Mutations in a minibinder against a Planctomycetota XRE family regulator

The target was an XRE family transcriptional regulator from Planctomycetota, possibly one domain of the full protein. Its site consisted mainly of a loop and the helix that follows it, where acidic side chains lay beside a nonpolar patch.

Target sequence: MSKPKRIANKFLPWIDARKKHRLTHMQVQMARELGLNPRRIGGYAGNEKDPDRLSPGEFIEALYFKQFRKAQPDVVQTIEQLAEMHEEKRAERISAKLAQAAPASPDASVDEELVDEELPPLGQTPSQTGSQS

Starting binder, 89 residues: SFEFPLRLLEAFGDGLKRVREKLAREFEEALNDPSASLEEKIRAGRRILLYIQILSDDKEFFRNLRKKAKTPEDFDRLEREADEWKARQ

This is the structural model for those sequences.
């Protein structure tokens, strides 16, 4: 019955993975920091027919501890929070672009809807060289 | 003995208390449950070995231990292999 807000396509696989595998928000944050592909979450823990396999959440927590040597992320942001921040930034850029155009003549508007700086999937570069979250 | 995965798990005891304690509890509960089948008990032990495999730098060793763990007699032999592995570390 409710109409959800628009959510950028890059967040949808994470929302789907969280629901499908019953992941906590912390586990989703861990998986993102590990650089896991949200579409492959079910496969990382092993064959579904393997009776020994850990749940996807258990697997993610074990792998996170192995890689980062800590039990919890420093910050946990939900996918919905990230999606909302992304839409706010987009709206701010559009509003700023319109304000520049409104006075008299538009300057070159190079910062437009194509730019998405804050949310490349964390899995594309597993090394942390700087803090941007 | 059948309980060697619990003892080995203690050697890897850092940080992730929730998952570690959950797996240890499940194994202890299976061992103490007279209605649990032998297969259920063996499976709970293998799940601990899988967790250790994830944490370990020697993934192939623990992968092979887990694959071999099919009977109580296997657990006795595998305990010896695990002790020898620990002595090499």
């Amino acid at each position: 019955m409710s109409k959800p807000k628009r959510i950028a396509n890059k967040f949808l696989p994470w929302i789907d993975a969280r629901k499908k595998h019953r992941l906590t928000h912390m586990q989703v944050q861990m998986a993102r920091e590990l650089g896991l592909n949200p579409r492959r979450i079910g496969g990382y823990a092993g064959n579904e027919k393997d009776p020994d396999r850990l749940s996807p959440g258990e697997f993610i927590e074990a792998l996170y501890f192995k890689q980062f040597r800590k039990a919890q992320p420093d910050v946990v942001q939900t996918i919905e929070q990230l999606a909302e921040m992304h839409e706010e930034k987009r709206a701010e850029r559009i509003s700023a672009k319109l304000a520049q155009a409104a006075p008299a003549s538009p300057d070159a508007s190079v910062d437009e809807e194509l730019v998405d700086e804050e949310l490349p999937p964390l899995g594309q570069t597993p090394s942390q060289t700087g803090s941007q979250s | 003995s059948f309980e060697f995965p619990l003892r080995l798990l203690e050697a890897f005891g850092d940080g992730l208390k929730r998952v570690r304690e959950k797996l240890a509890r499940e194994f202890e509960e299976a061992l103490n449950d007279p209605s649990a089948s032998l297969e259920e008990k063996i499976r709970a032990g293998r799940r601990i070995l899988l967790y250790i495999q994830i944490l370990s730098d020697d993934k192939e060793f623990f992968r092979n231990l887990r694959k071999k763990a099919k009977t109580p007699e296997d657990f006795d032999r595998l305990e010896r292999e695990a002790d020898e592995w620990k002595a090499r570390q």

All structures were predicted, and each effect was inferred by comparing computed interfaces, so nothing here was measured.

In the starting design, binder Arg18, Lys22, Arg46, Arg47 and Arg66 formed salt bridges with the target's Asp50, Asp52, Glu58 and Glu61. Nonpolar side chains, mostly from binder helices 2 and 3, covered target Leu54, Phe59, Ala62 and Phe65. Each mutant was made from, and compared with, the best design so far, called the baseline.

R46K/R47N scored far below the starting design. Both arginines, in binder helix 3, had rested on target Asp52. Arg46 formed a salt bridge with it, while Arg47 paired with target Glu58 and hydrogen-bonded to the backbone of Asp52 and Arg53. The mutant could not be placed reliably, perhaps because lysine and asparagine could not rebuild this network.

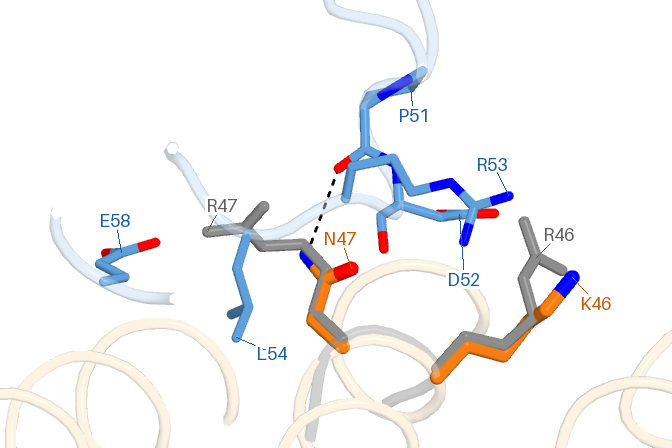
R46K/R47N is shown with target Pro51, Asp52, Arg53, Leu54 and Glu58, with old side chains in gray, new ones in orange and target residues in blue. Only one of the repeated predictions is pictured each time, with dashes for its possible hydrogen bonds; the text goes by what most predictions agree on, which may be fewer bonds.

R46Q was predicted to impair binding. Glutamine lacks the charge that had paired with target Asp52, and no dependable binding mode emerged, which suggested that this salt bridge helped anchor the binder.

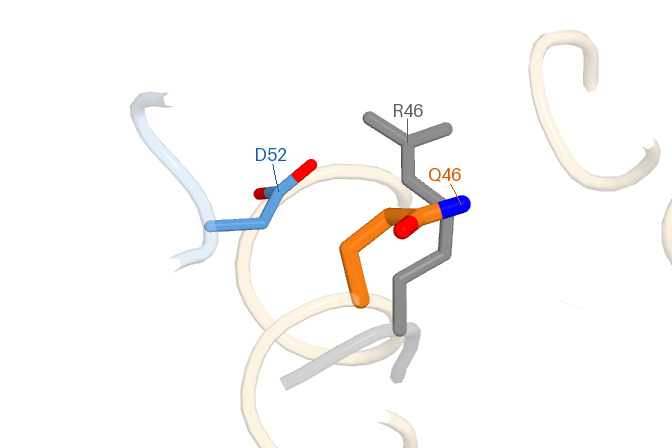
R46Q is shown beside target Asp52.

S56E was inferior by the score. This binder loop residue had made a backbone hydrogen bond with target Lys66. Glutamate might have paired with that lysine, but the complex was too uncertain to explain the loss.

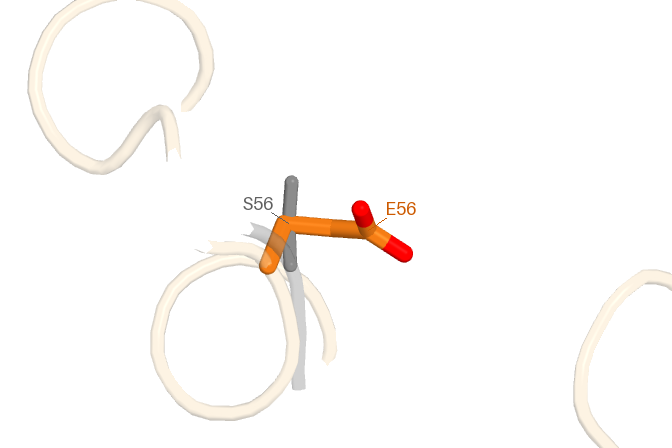
S56E is shown with no target residue near enough to draw.

L23F was predicted to improve binding and became the baseline. At this position in binder helix 2, both leucine and phenylalanine lay against target Leu54. The larger ring may have covered that nonpolar surface better, although it gained no new partner.

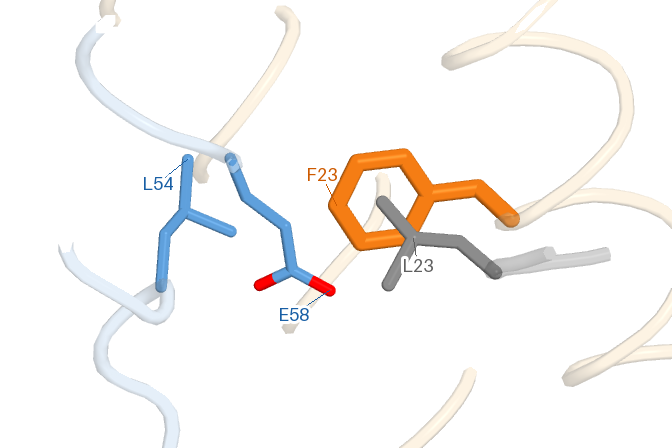
L23F is shown with target Leu54 and Glu58.

R47Q/L55I was far less likely to bind, by the model. In helix 3, binder Arg47 had engaged both the target loop and Glu58, whereas Leu55 only grazed target Ala62, Phe65 and Lys66. The mutant's placement was unreliable. Loss of the arginine seemed the likelier cause, but neither mutation was tested alone.

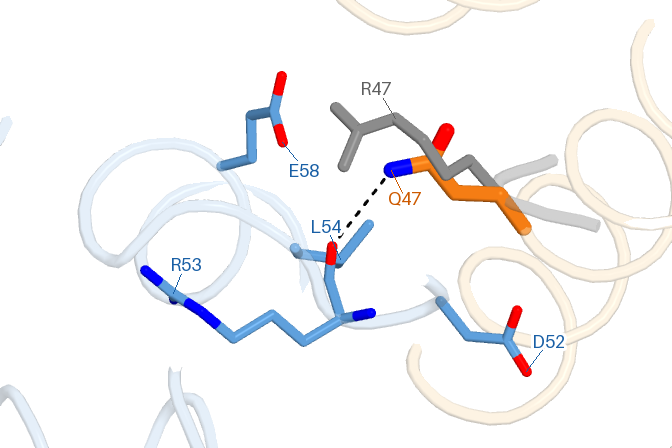
R47Q is shown with target Asp52, Arg53, Leu54 and Glu58.

L50A/L55V scored above the baseline, and both helix 3 mutations were carried forward. Binder Ala50 kept the leucine's contact with target Leu54 but lost Arg53. Val55 settled against target Ala62 and Phe65, suggesting that a compact side chain fitted there. Binder Arg43 also gained contact with target Pro51, while binder Ile54 lost its backbone hydrogen bond to Lys66. The improvement could not be assigned to either mutation.

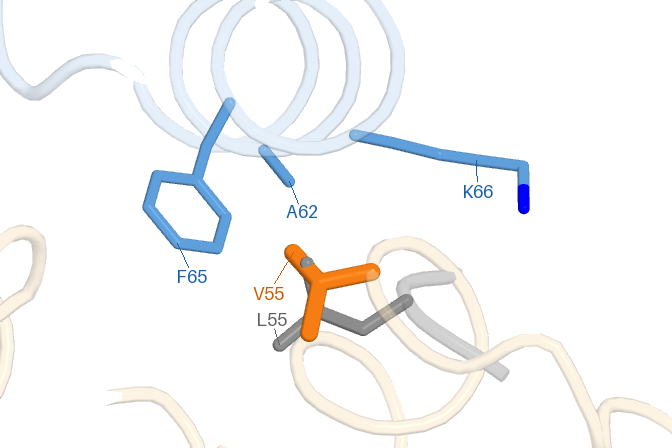
L55V is shown with target Ala62, Phe65 and Lys66.

R43A was predicted to bind much more weakly. From binder helix 3, Arg43 had lain against target Pro51 and hydrogen-bonded to its backbone. Alanine has no side-chain donor and only brushed target Asp52, so the hold on the loop may have loosened in this mutant.

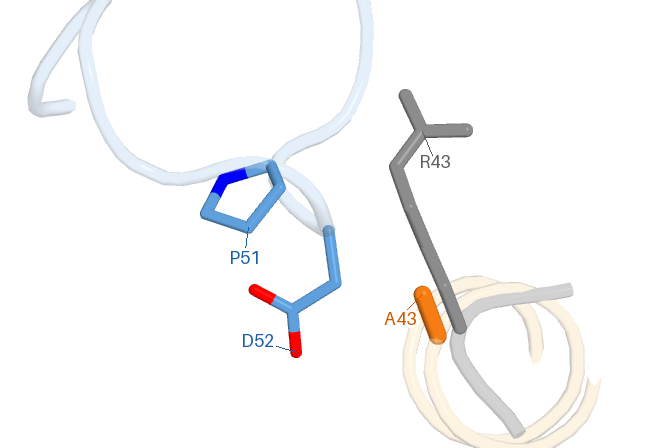
R43A is shown with target Pro51 and Asp52.

K22S scored far below the baseline. Lys22, in binder helix 2, had rested on target Glu58 and formed a salt bridge with it, whereas the short, neutral serine made no lasting contact. Binder Arg43 also lost its hydrogen bond to target Pro51. A long, positive side chain therefore appeared important opposite Glu58.

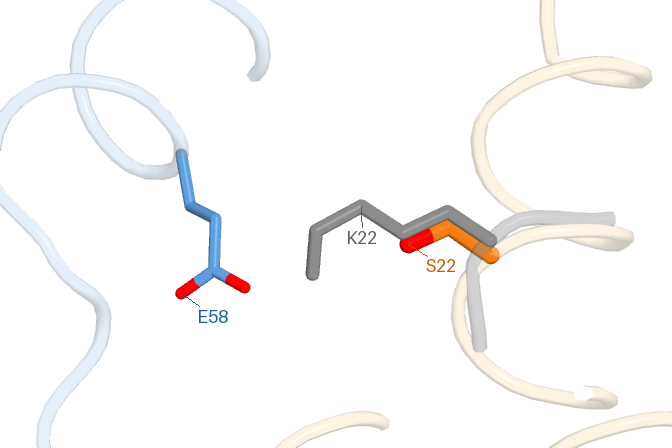
K22S is shown beside target Glu58.

L16A/R43A was inferior by the score. In the binder loop, Ala16 retained the leucine's contact with target Phe65. Ala43 lost the interactions with target Pro51, and binder Lys22 no longer lay snugly against Glu58. These losses may have contributed, although the decline was smaller than with R43A alone.

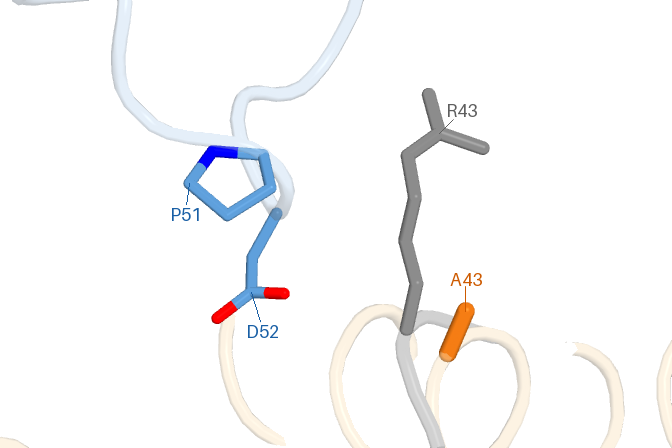
R43A, from the L16A/R43A mutant, is shown with target Pro51 and Asp52.

A24K/R43A scored about level with the baseline, which was retained. Position 24, in binder helix 2, had no persistent target contact as either residue, and Ala43 only skimmed target Pro51. Binder Tyr51 gained contact with target Glu61, while Lys22 lost its close fit against Glu58. The added lysine restored the net charge, which may matter near an acidic site, but the contacts did not clearly explain why R43A was tolerated here.

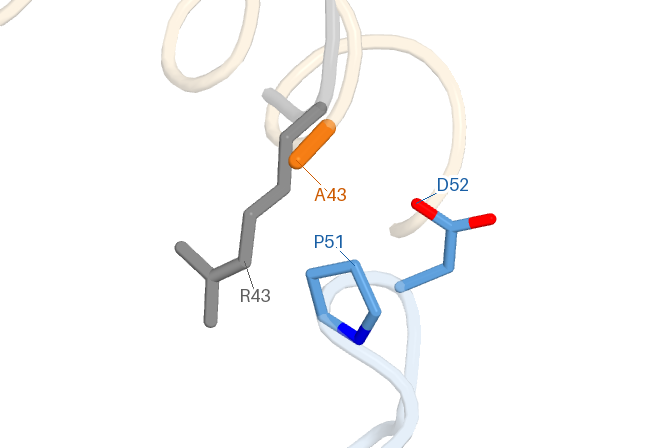
R43A, from the A24K/R43A mutant, is shown with target Pro51 and Asp52.

V55W was predicted to impair binding severely. Tryptophan kept the valine's contact with target Phe65 but lost Ala62. New contacts from binder Val19 to target Glu61, and from binder Phe23 to Leu54 and Glu58, did not compensate. The indole was probably too bulky to let helix 3 sit closely against the target helix.

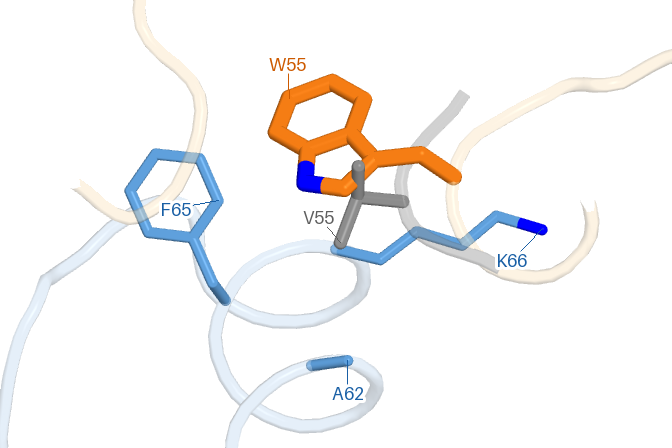
V55W is shown with target Ala62, Phe65 and Lys66.

K59Q left the score essentially unchanged and was not kept. Lys59, in binder helix 4, had sat near the similarly charged target Lys66, and glutamine made no stable contact. Any repulsion between the lysines apparently cost little.

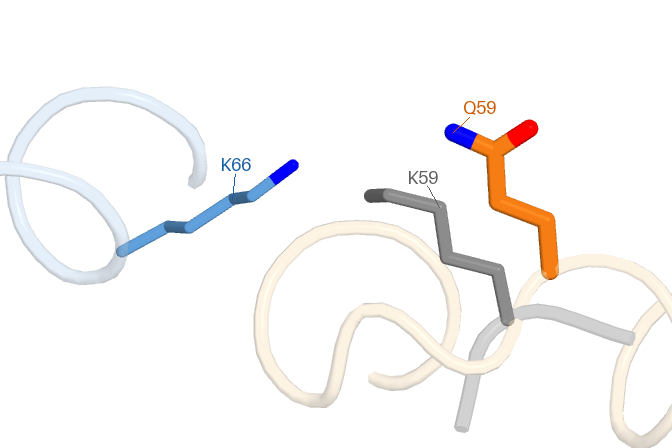
K59Q is shown beside target Lys66.

By the model, R18I/S56I was much less likely to bind. Arg18, in binder helix 2, had formed a salt bridge with target Glu61, while binder Ser56 scarcely reached Lys66. No trustworthy arrangement of the complex was found. Losing the charge pair was a plausible cause, but a mutation at position 56 had already been unfavorable alone, so either could have contributed.

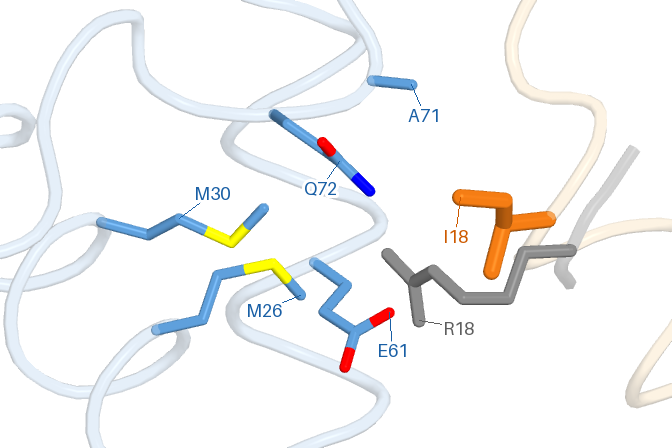
R18I is shown with target Met26, Met30, Glu61, Ala71 and Gln72.

G15W/I54F was far inferior by the score. Gly15, in a binder loop, had lightly touched target Phe65 and Ala71, and Ile54, in helix 3, had nestled against target Phe59 and Ala62. The mutant's position on the target was uncertain. Either ring could have crowded the interface, and replacing glycine may also have strained the loop.

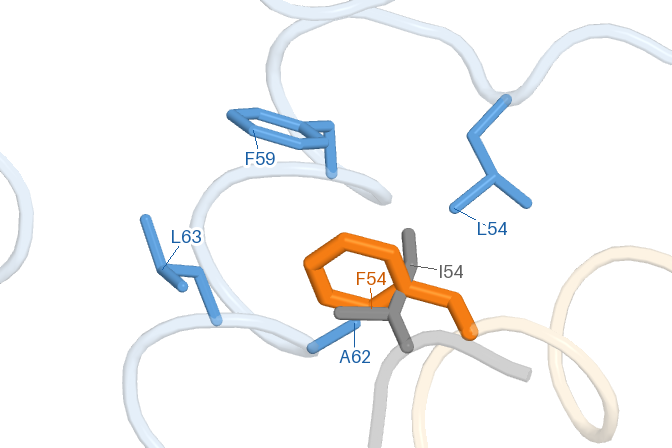
I54F is shown with target Leu54, Phe59, Ala62 and Leu63.

L16V/A50N was predicted to bind more tightly and became the baseline. Binder Val16 preserved the contact with target Phe65. Asn50 still lay against target Leu54 and added a hydrogen bond to the backbone of Asp52, while binder Lys22 lost its close packing with Glu58. An amide suits exposed loop backbone, so the new bond was a reasonable explanation, although the two mutations were not separated.

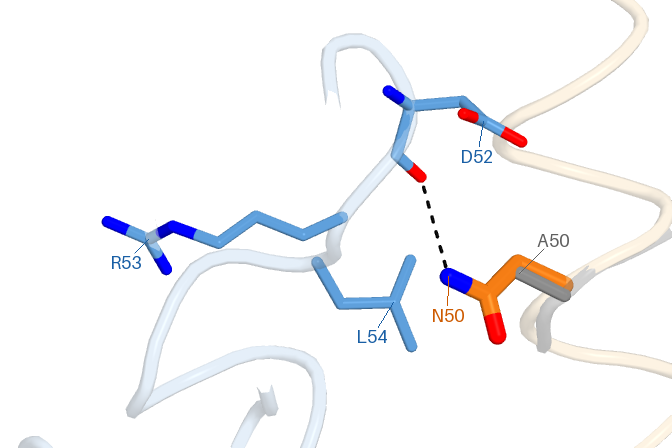
A50N is shown with target Asp52, Arg53 and Leu54.

V16A/R43A scored below the new baseline. Binder residue 16 shifted from target Phe65 to Ala71, and residue 43 exchanged its contact with Pro51 for a marginal one with Asp52. Binder Val55 also lost Phe65. These changes apparently outweighed the gains, in which binder Asp14 met target Phe65 and formed a salt bridge with Arg69, and binder Phe23 met Leu54.

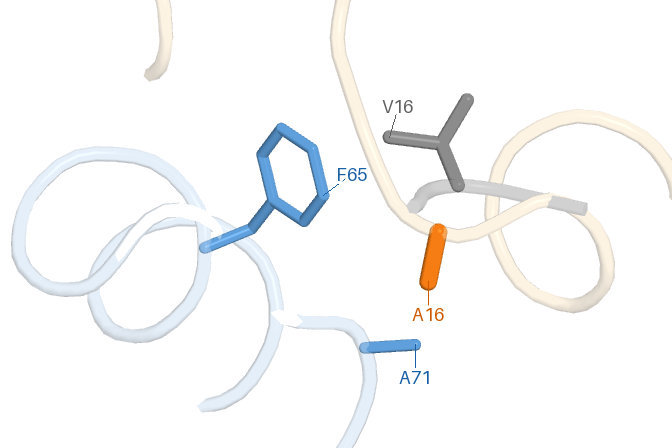
V16A is shown with target Phe65 and Ala71.

F12A made little difference to predicted binding and was not adopted. Phe12, in binder helix 1, had leaned on target Phe65, which alanine did not reach. The loss may have been offset elsewhere: binder Val16 gained target Ala71, Phe23 gained target Leu54 and Glu58, and binder Glu26 no longer sat near the like charge of Glu58.

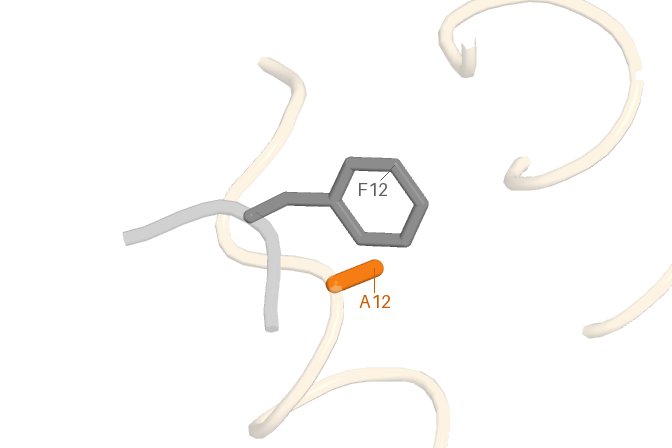
F12A is shown with the old binder overlaid on the new pose and no target residue near enough to draw.

The best design overall carried L16V/L23F/L50N/L55V. It scored far above the starting design, and its interface was predicted with confidence.

Final binder: SFEFPLRLLEAFGDGVKRVREKFAREFEEALNDPSASLEEKIRAGRRILNYIQIVSDDKEFFRNLRKKAKTPEDFDRLEREADEWKARQ

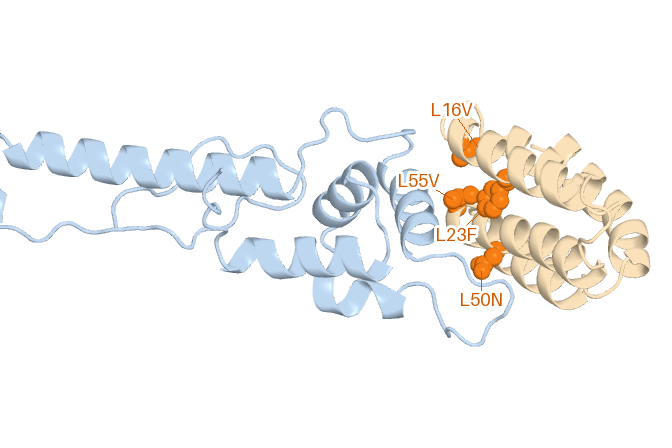
The final complex is shown with the target in pale blue, the binder in pale orange and side chains that differ from the start as orange spheres.

Overall, the predictions favored a binder that met the target's acidic residues with long, positive side chains. Binder Arg46 paired with target Asp52, Lys22 and Arg47 with Glu58, Arg18 with Glu61, and Arg66 with Asp50 and Asp52. Single mutations supported Lys22 and Arg46, whereas Arg18 and Arg47 were changed only in double mutants and Arg66 was untested. Binder Arg43, against target Pro51, was usually preferred to alanine, although its loss was tolerated alongside A24K.

On the nonpolar patch, the predictions favored modest, branched side chains: binder Ile54 on target Phe59 and Ala62, Val55 on Ala62 and Phe65, and Val16 on Phe65. The best design also placed asparagine at binder position 50, within hydrogen-bonding reach of the target loop. Phenylalanine was preferred to leucine at position 23, although its contact with target Leu54 came and went between models. Binder Phe12 and Lys59 appeared replaceable. The changes to avoid, by the model, were removing the salt-bridging residues, putting tryptophan at position 55, adding large rings at positions 15 and 54 together, and replacing Ser56 with glutamate.